# Refining a Nanobody Against Lipoate–Protein Ligase: A Worked Example

The target is lipoate–protein ligase, and the sequence shown may be one domain of it.

Target: MYYGEFKAPKGVIKVSLALTGGVISEIHLSGDFFMYPEEALDDLEQLLVGAKAERAELSKLIEHFYEQRQIQAPMLTPDCFVEAIMRAVRR

Starting nanobody: QVQLVESGGGLVQPGGSLRLSCAASRSLSSLFLLGWYRQAPGKERESVASHFLGGTKLYADSVKGRFTISRDNAKNTVYLQMNSLKPEDTAVYYCTTIERESLEDSWGQGTQVTVSS

Every structure and every binding outcome below was computed, not measured in a laboratory. Residues are numbered sequentially along each chain as shown.

## 1. L53I

The first candidate carried the mutation L53I in CDR2, and predicted binding was improved. In the starting nanobody, L53 had no steady contact with the target. The isoleucine that replaced it made only a light contact with the target's G50. Both side chains are hydrophobic and similar in size, so the swap was conservative, and so faint a contact does not fully explain the gain. L53I was carried forward into the parent sequence.

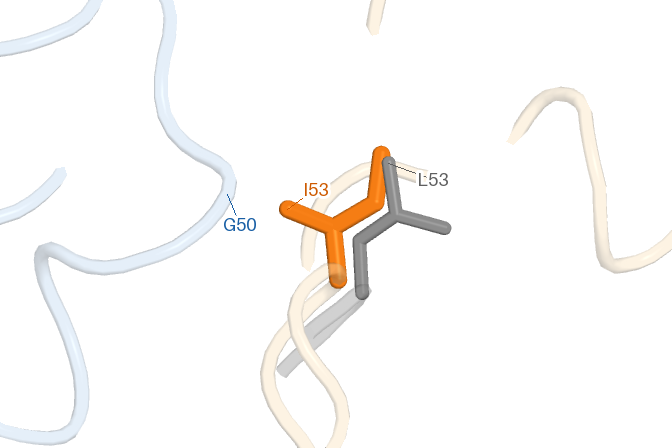
Close-up of L53I beside target residue G50, with the old side chain in gray, the new one in orange and the target in blue. In every panel, a dashed line is a polar contact in that particular model; some don't hold up in repeat predictions, and the text doesn't count them.

## 2. S50P

The next candidate changed S50, also in CDR2, to proline. This mutation is expected to hurt binding badly. In the parent sequence, S50 hydrogen-bonded to the target's Q68. With proline in place, the model could not settle on a dependable arrangement of the two proteins, so no new contacts can be read. A likely reason is that proline's side chain has no hydroxyl and cannot replace serine's polar contact. The parent sequence stayed as it was.

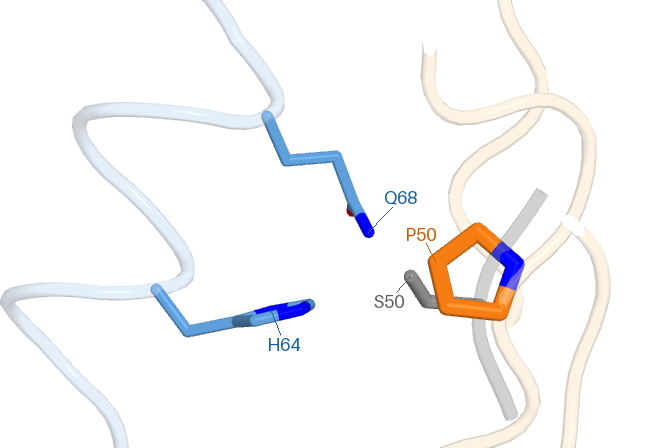
Close-up of S50P with target residues H64 and Q68.

## 3. F52W

Here the CDR2 mutation was F52W, and predicted binding was essentially unchanged. F52 rested against two target leucines, L47 and L61. Tryptophan kept both and reached H64 and F65 as well, while the binder's I98 also came to lie against H64. The binder's R100 was no longer close to the like-charged K52 of the target. The larger aromatic ring evidently fits here, yet its additional contacts brought no predicted advantage, and the contacts do not show why. The mutation was not kept.

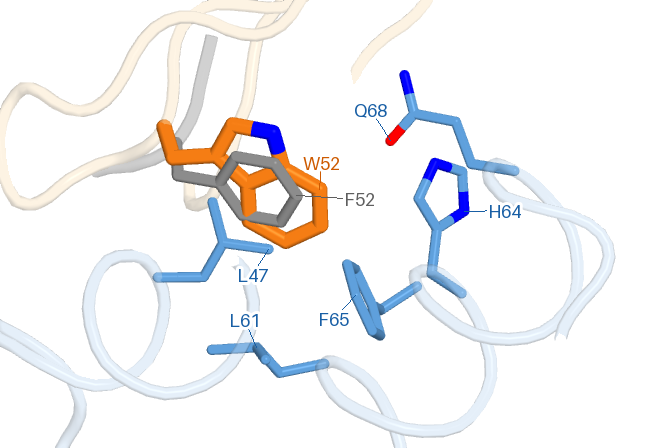
Close-up of F52W with target residues L47, L61, H64, F65 and Q68.

## 4. G54I

The mutation G54I placed a bulky side chain in CDR2, and predicted binding was reduced. In the parent sequence, G54 made only slight contact with V49 and G50 in a loop of the target. The isoleucine candidate gave no reliable modelled complex, so its contacts are unknown. One plausible reading is that a branched side chain is too large for a place where glycine sat close to the target's loop. G54 was retained.

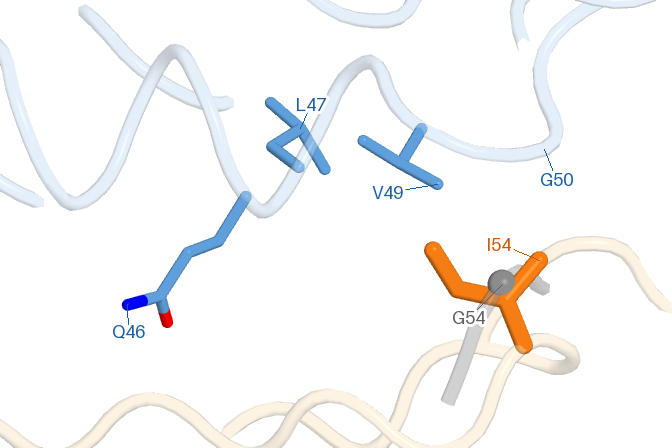
Close-up of G54I with target residues Q46, L47, V49 and G50.

## 5. L103G

In CDR3, L103 was replaced by glycine, and predicted binding became far weaker. L103 had lain against the target's A56 and E57, while its backbone hydrogen-bonded to K60. No trustworthy arrangement was obtained for the glycine candidate. Glycine has no side chain to fill the space that leucine occupied, and the loss of that hydrophobic bulk probably contributed. The parent sequence kept its leucine.

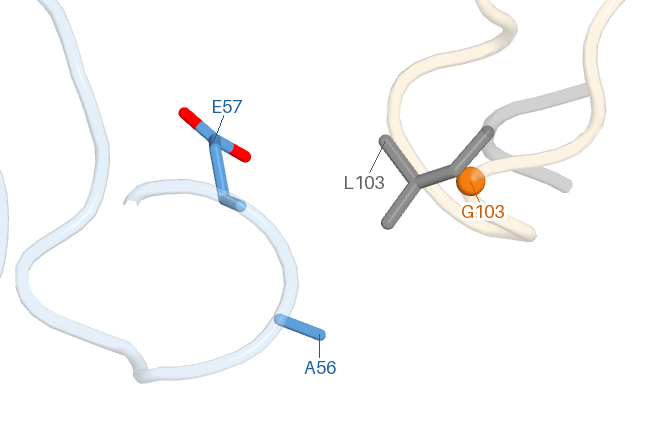
Close-up of L103G with target residues A56 and E57.

## 6. S50I

Position 50 was tested again, this time with the mutation S50I. Predicted binding was again much weaker. Serine's hydrogen bond to the target's Q68 was the contact at stake, and isoleucine, being purely hydrophobic, cannot make it through its side chain. As with proline, the modelled complex was too uncertain to show what replaced it. Two quite different nonpolar residues have now failed here in the predictions, which fits a need for a small polar side chain. S50 remained.

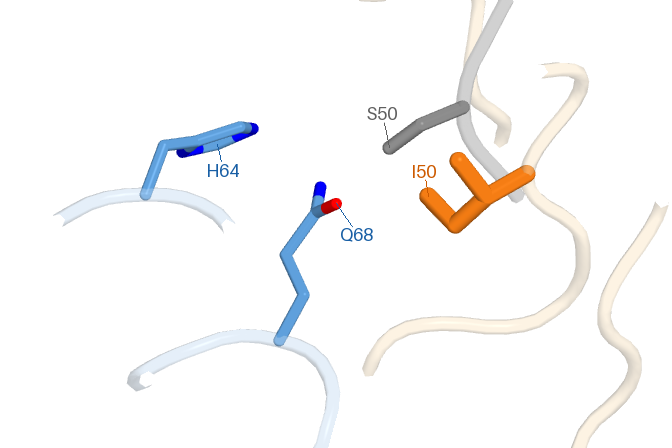
Close-up of S50I with target residues H64 and Q68.

## 7. L33F

The CDR1 mutation L33F is expected to hurt. Leucine and phenylalanine both rested against the target's H64, so the direct contact survived. The differences lay elsewhere in the binder: T56 no longer lay against L47, the backbone of L58 lost its hydrogen bond to Q68, and R100 moved away from the like-charged K52. Phenylalanine's greater size may have disturbed the neighboring CDR2 contacts. The parent sequence was left unaltered.

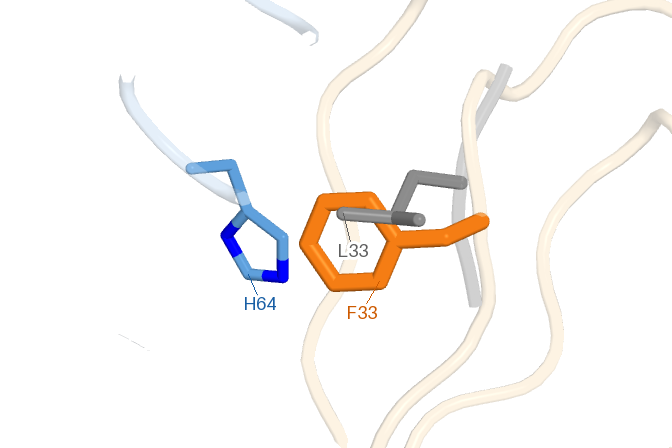
Close-up of L33F with target residue H64.

## 8. D105W

This candidate exchanged a charged CDR3 residue for a large aromatic one, D105W, and left predicted binding about the same. D105 formed a salt bridge with the target's K60. Tryptophan cannot do that, but it lay against H64 instead. The new aromatic contact may have offset the lost charge pairing, which suggests that the salt bridge was useful but replaceable. With no predicted gain, D105 stayed.

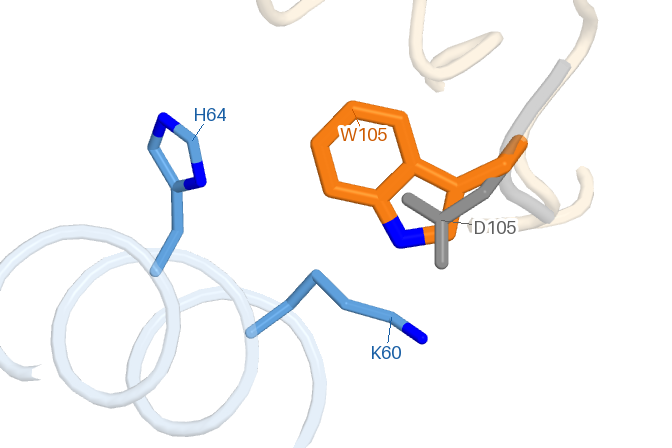
Close-up of D105W with target residues K60 and H64.

## 9. F52Y

Position 52 returned with the mutation F52Y, and predicted binding was improved. Tyrosine kept phenylalanine's contacts with the target's L47 and L61 and added a hydrogen bond to H64. Around it, the binder's Y37 exchanged its packing against H64 for a hydrogen bond to the same residue, and L58 lost a backbone hydrogen bond to Q68. The likely benefit is that tyrosine combines an aromatic ring with a polar hydroxyl, which suits a site where leucines lie beside a histidine. F52Y joined L53I in the parent sequence.

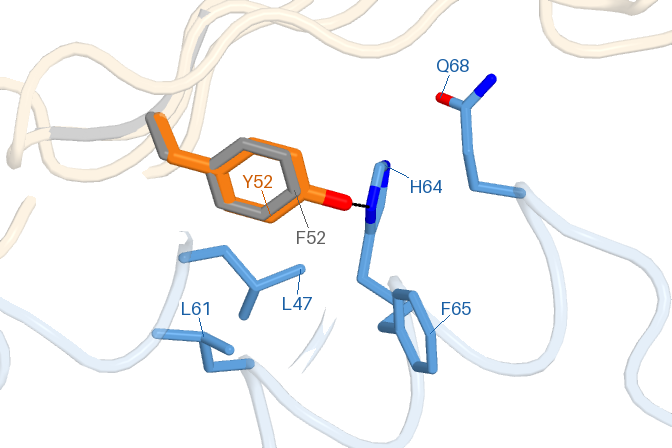
Close-up of F52Y with target residues L47, L61, H64, F65 and Q68.

## 10. F32L

In CDR1, F32 became leucine, and predicted binding was much stronger. Both side chains lay against the target's E57 and L61. With leucine in place, the binder's R100 also rested against E57 and L103 reached K60, although D61 lost a salt bridge with R69. Leucine's smaller size may have let the CDR3 residues settle closer, but these modest changes do not fully account for so large a predicted gain. F32L was carried forward, so the parent sequence now held L53I, F52Y and F32L.

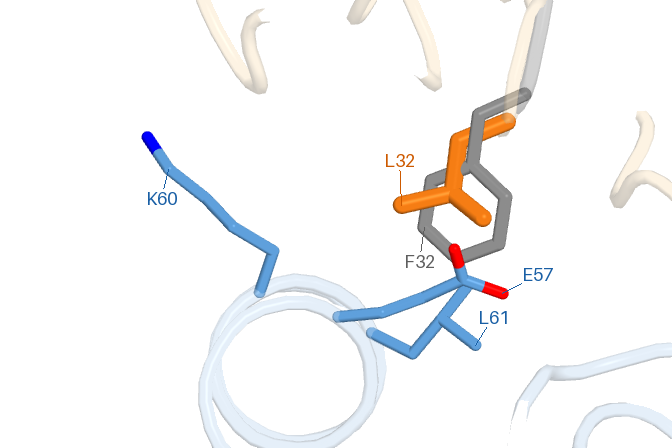
Close-up of F32L with target residues E57, K60 and L61.

## 11. Y52R

The mutation Y52R put a positive charge at the CDR2 position that now held tyrosine. Predicted binding was far weaker. Y52 had lain against L47, L61 and H64 and hydrogen-bonded to H64. Arginine instead hydrogen-bonded to the backbone of L47, V49 and G50, and packed against L47, G50 and L61. Every contact with H64 was gone, as was R100's hydrogen bond to the backbone of G50. More hydrogen bonds did not mean better predicted binding; a charged side chain probably suits this partly hydrophobic site poorly. Y52 was kept.

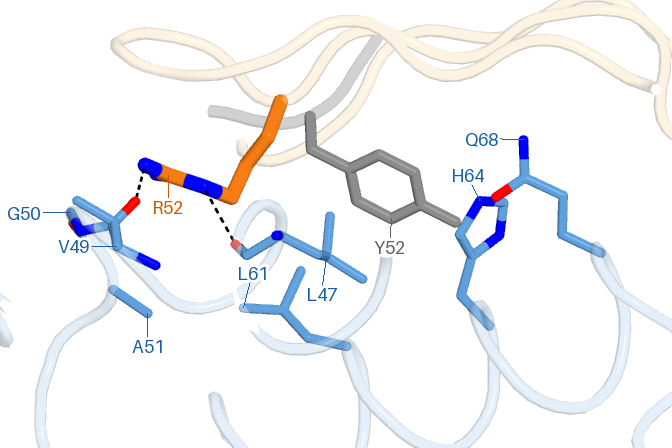
Close-up of Y52R with target residues L47, V49, G50, A51, L61, H64 and Q68.

## 12. Y59N

Next came Y59N, at the edge of the interface in CDR2, with predicted binding unchanged. Tyrosine touched the target's Q68 only lightly, and asparagine did the same. Losing a whole aromatic ring made no visible difference, which suggests that this side chain contributes little. The parent sequence was not altered.

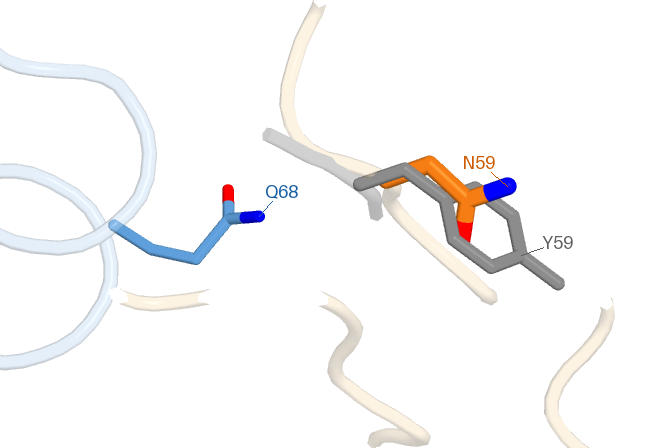
Close-up of Y59N with target residue Q68.

## 13. L58K

The CDR2 mutation L58K is expected to hurt severely. L58 rested against D43, F65, Q68 and R69 of the target. Lysine gained a salt bridge with D43 and a hydrogen bond to Q46, but kept packing only against D43. Nearby, the binder's Y37 lost its contacts with E67, and S47 lost its hydrogen bond to Q68. The new charge pairing apparently did not repay the loss of leucine's hydrophobic contact, particularly with F65. L58 stayed in place.

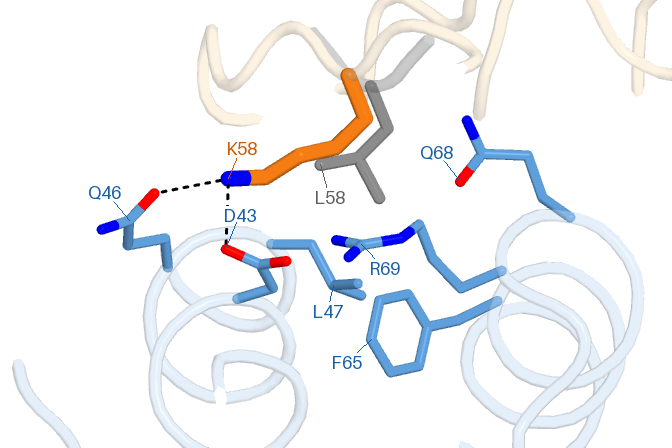
Close-up of L58K with target residues D43, Q46, L47, F65, Q68 and R69.

## 14. Y52M

At position 52, tyrosine was replaced by methionine, and predicted binding was reduced. Methionine still lay against L47 and H64, but lost the contact with L61 and the hydrogen bond to H64. The binder's S50 partly compensated by hydrogen-bonding to H64 and packing against it. Methionine is hydrophobic but has neither an aromatic ring nor a hydroxyl, and the absence of one or both probably explains the setback. The parent sequence retained Y52.

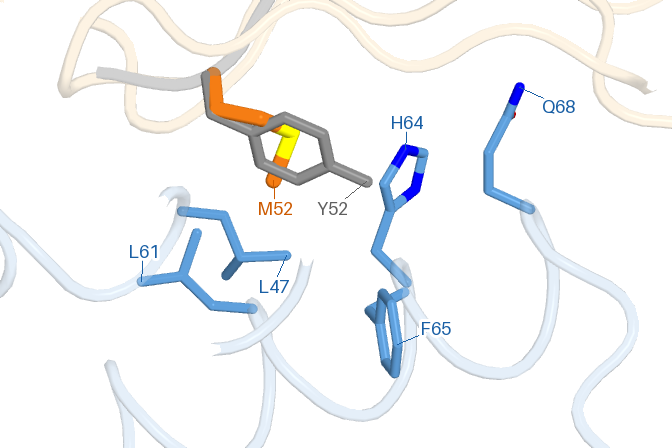
Close-up of Y52M with target residues L47, L61, H64, F65 and Q68.

## 15. Y59F

This candidate, Y59F, removed only the tyrosine's hydroxyl, and predicted binding held steady. Phenylalanine touched the target's Q68 as lightly as tyrosine had. Together with the asparagine result, this suggests that neither the hydroxyl nor the ring matters much at position 59. The mutation was not adopted.

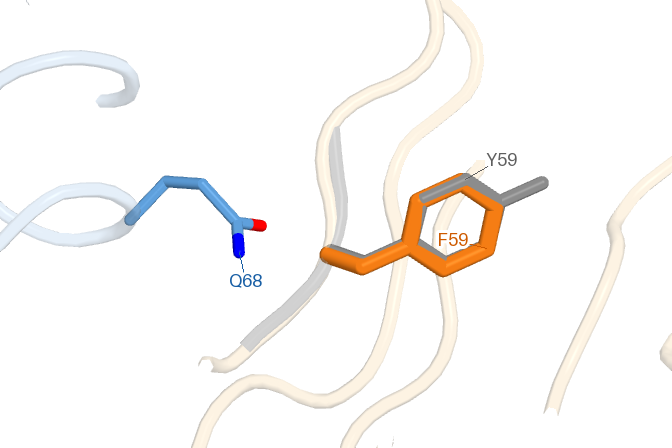
Close-up of Y59F with target residue Q68.

## 16. L103E

The CDR3 mutation L103E brought weaker predicted binding. Leucine had rested against A56, E57 and K60, with a backbone hydrogen bond to K60. Glutamate kept its packing against A56 and K60 but lost the contact with E57 and the backbone hydrogen bond, and the neighboring D105 lost its salt bridge with K60. Placing a negative charge near the target's own E57 was probably unfavorable. L103 remained.

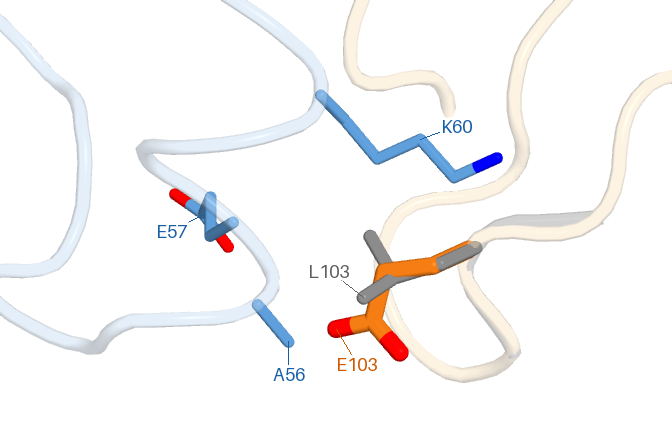
Close-up of L103E with target residues A56, E57 and K60.

## 17. L58R

With L58R, a positive charge was again placed at position 58, and predicted binding was again far weaker. Arginine formed a salt bridge with D43 and still lay against D43 and R69, but it lost leucine's contacts with F65 and Q68 and brought like charges together at R69. Elsewhere in the binder, Y37 no longer packed against E67, and S50 lost its hydrogen bond to Q68. As with lysine, pairing with D43 seems not to have made up for the lost hydrophobic contact. The leucine was kept.

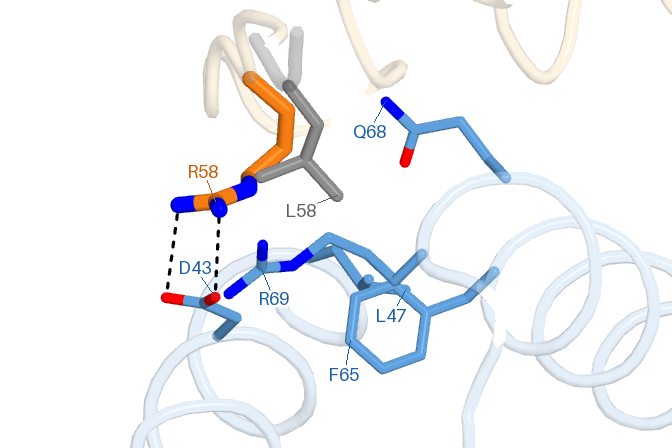
Close-up of L58R with target residues D43, L47, F65, Q68 and R69.

## 18. L34V

The CDR1 mutation L34V left predicted binding unchanged. Neither leucine nor valine had a steady contact with the target. Valine is a slightly smaller hydrophobic residue, so a neutral result is unsurprising. The parent sequence stood.

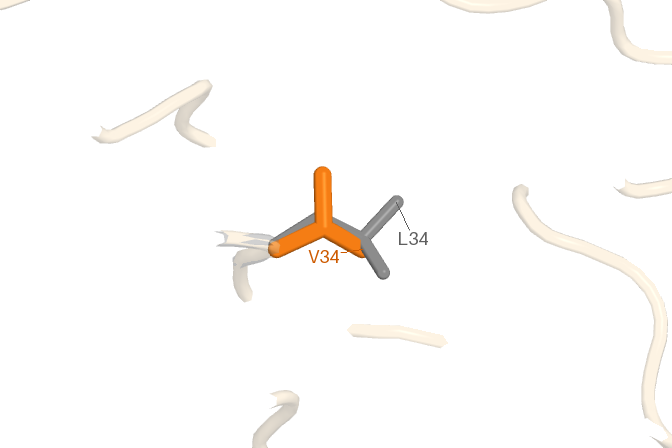
Close-up of L34V, where no target residue is close enough to be drawn.

## The best design

The best design carried L53I, F52Y and F32L, and its predicted binding was far stronger than that of the starting nanobody.

Best design: QVQLVESGGGLVQPGGSLRLSCAASRSLSSLLLLGWYRQAPGKERESVASHYIGGTKLYADSVKGRFTISRDNAKNTVYLQMNSLKPEDTAVYYCTTIERESLEDSWGQGTQVTVSS

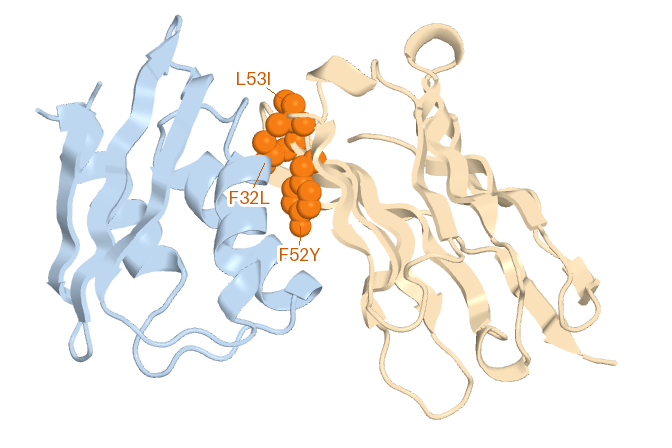
The whole complex of the best design, with the target in pale blue, the binder in pale orange and the side chains that differ from the start shown as orange spheres.

## What this target wants from a binder

The predictions favor a binder that sets hydrophobic side chains against the target's helices and adds a few well-placed polar contacts.

Position 52 is the clearest lesson. It favors an aromatic residue facing L47, L61 and H64, and tyrosine, with its hydrogen bond to H64, did better than phenylalanine. Tryptophan merely matched phenylalanine, while methionine and especially arginine were predicted to be worse than tyrosine.

Position 58 favors leucine, which lies against D43, F65, Q68 and R69. Lysine and arginine both paired with D43, yet both were predicted to bind far more weakly. Position 103 also favors leucine, near A56, E57 and K60; glycine and glutamate each fell short.

Position 50 appears to need a small polar residue such as serine, which can hydrogen-bond to Q68. Proline and isoleucine are best avoided. Leucine was preferred to phenylalanine at both 32 and 33, strongly at 32, though the contacts only partly explain why. At position 54, glycine was favored over bulky isoleucine.

Other positions are more forgiving. The salt bridge from D105 to K60 could be exchanged for a tryptophan contact with H64, and changes at 34 and 59 made no predicted difference. Isoleucine at 53 helped, for reasons the contacts leave unclear.

The broader caution is to judge a mutation by what it gives up as well as what it gains: here, new salt bridges and hydrogen bonds did not rescue candidates that lost a well-fitted hydrophobic or aromatic side chain.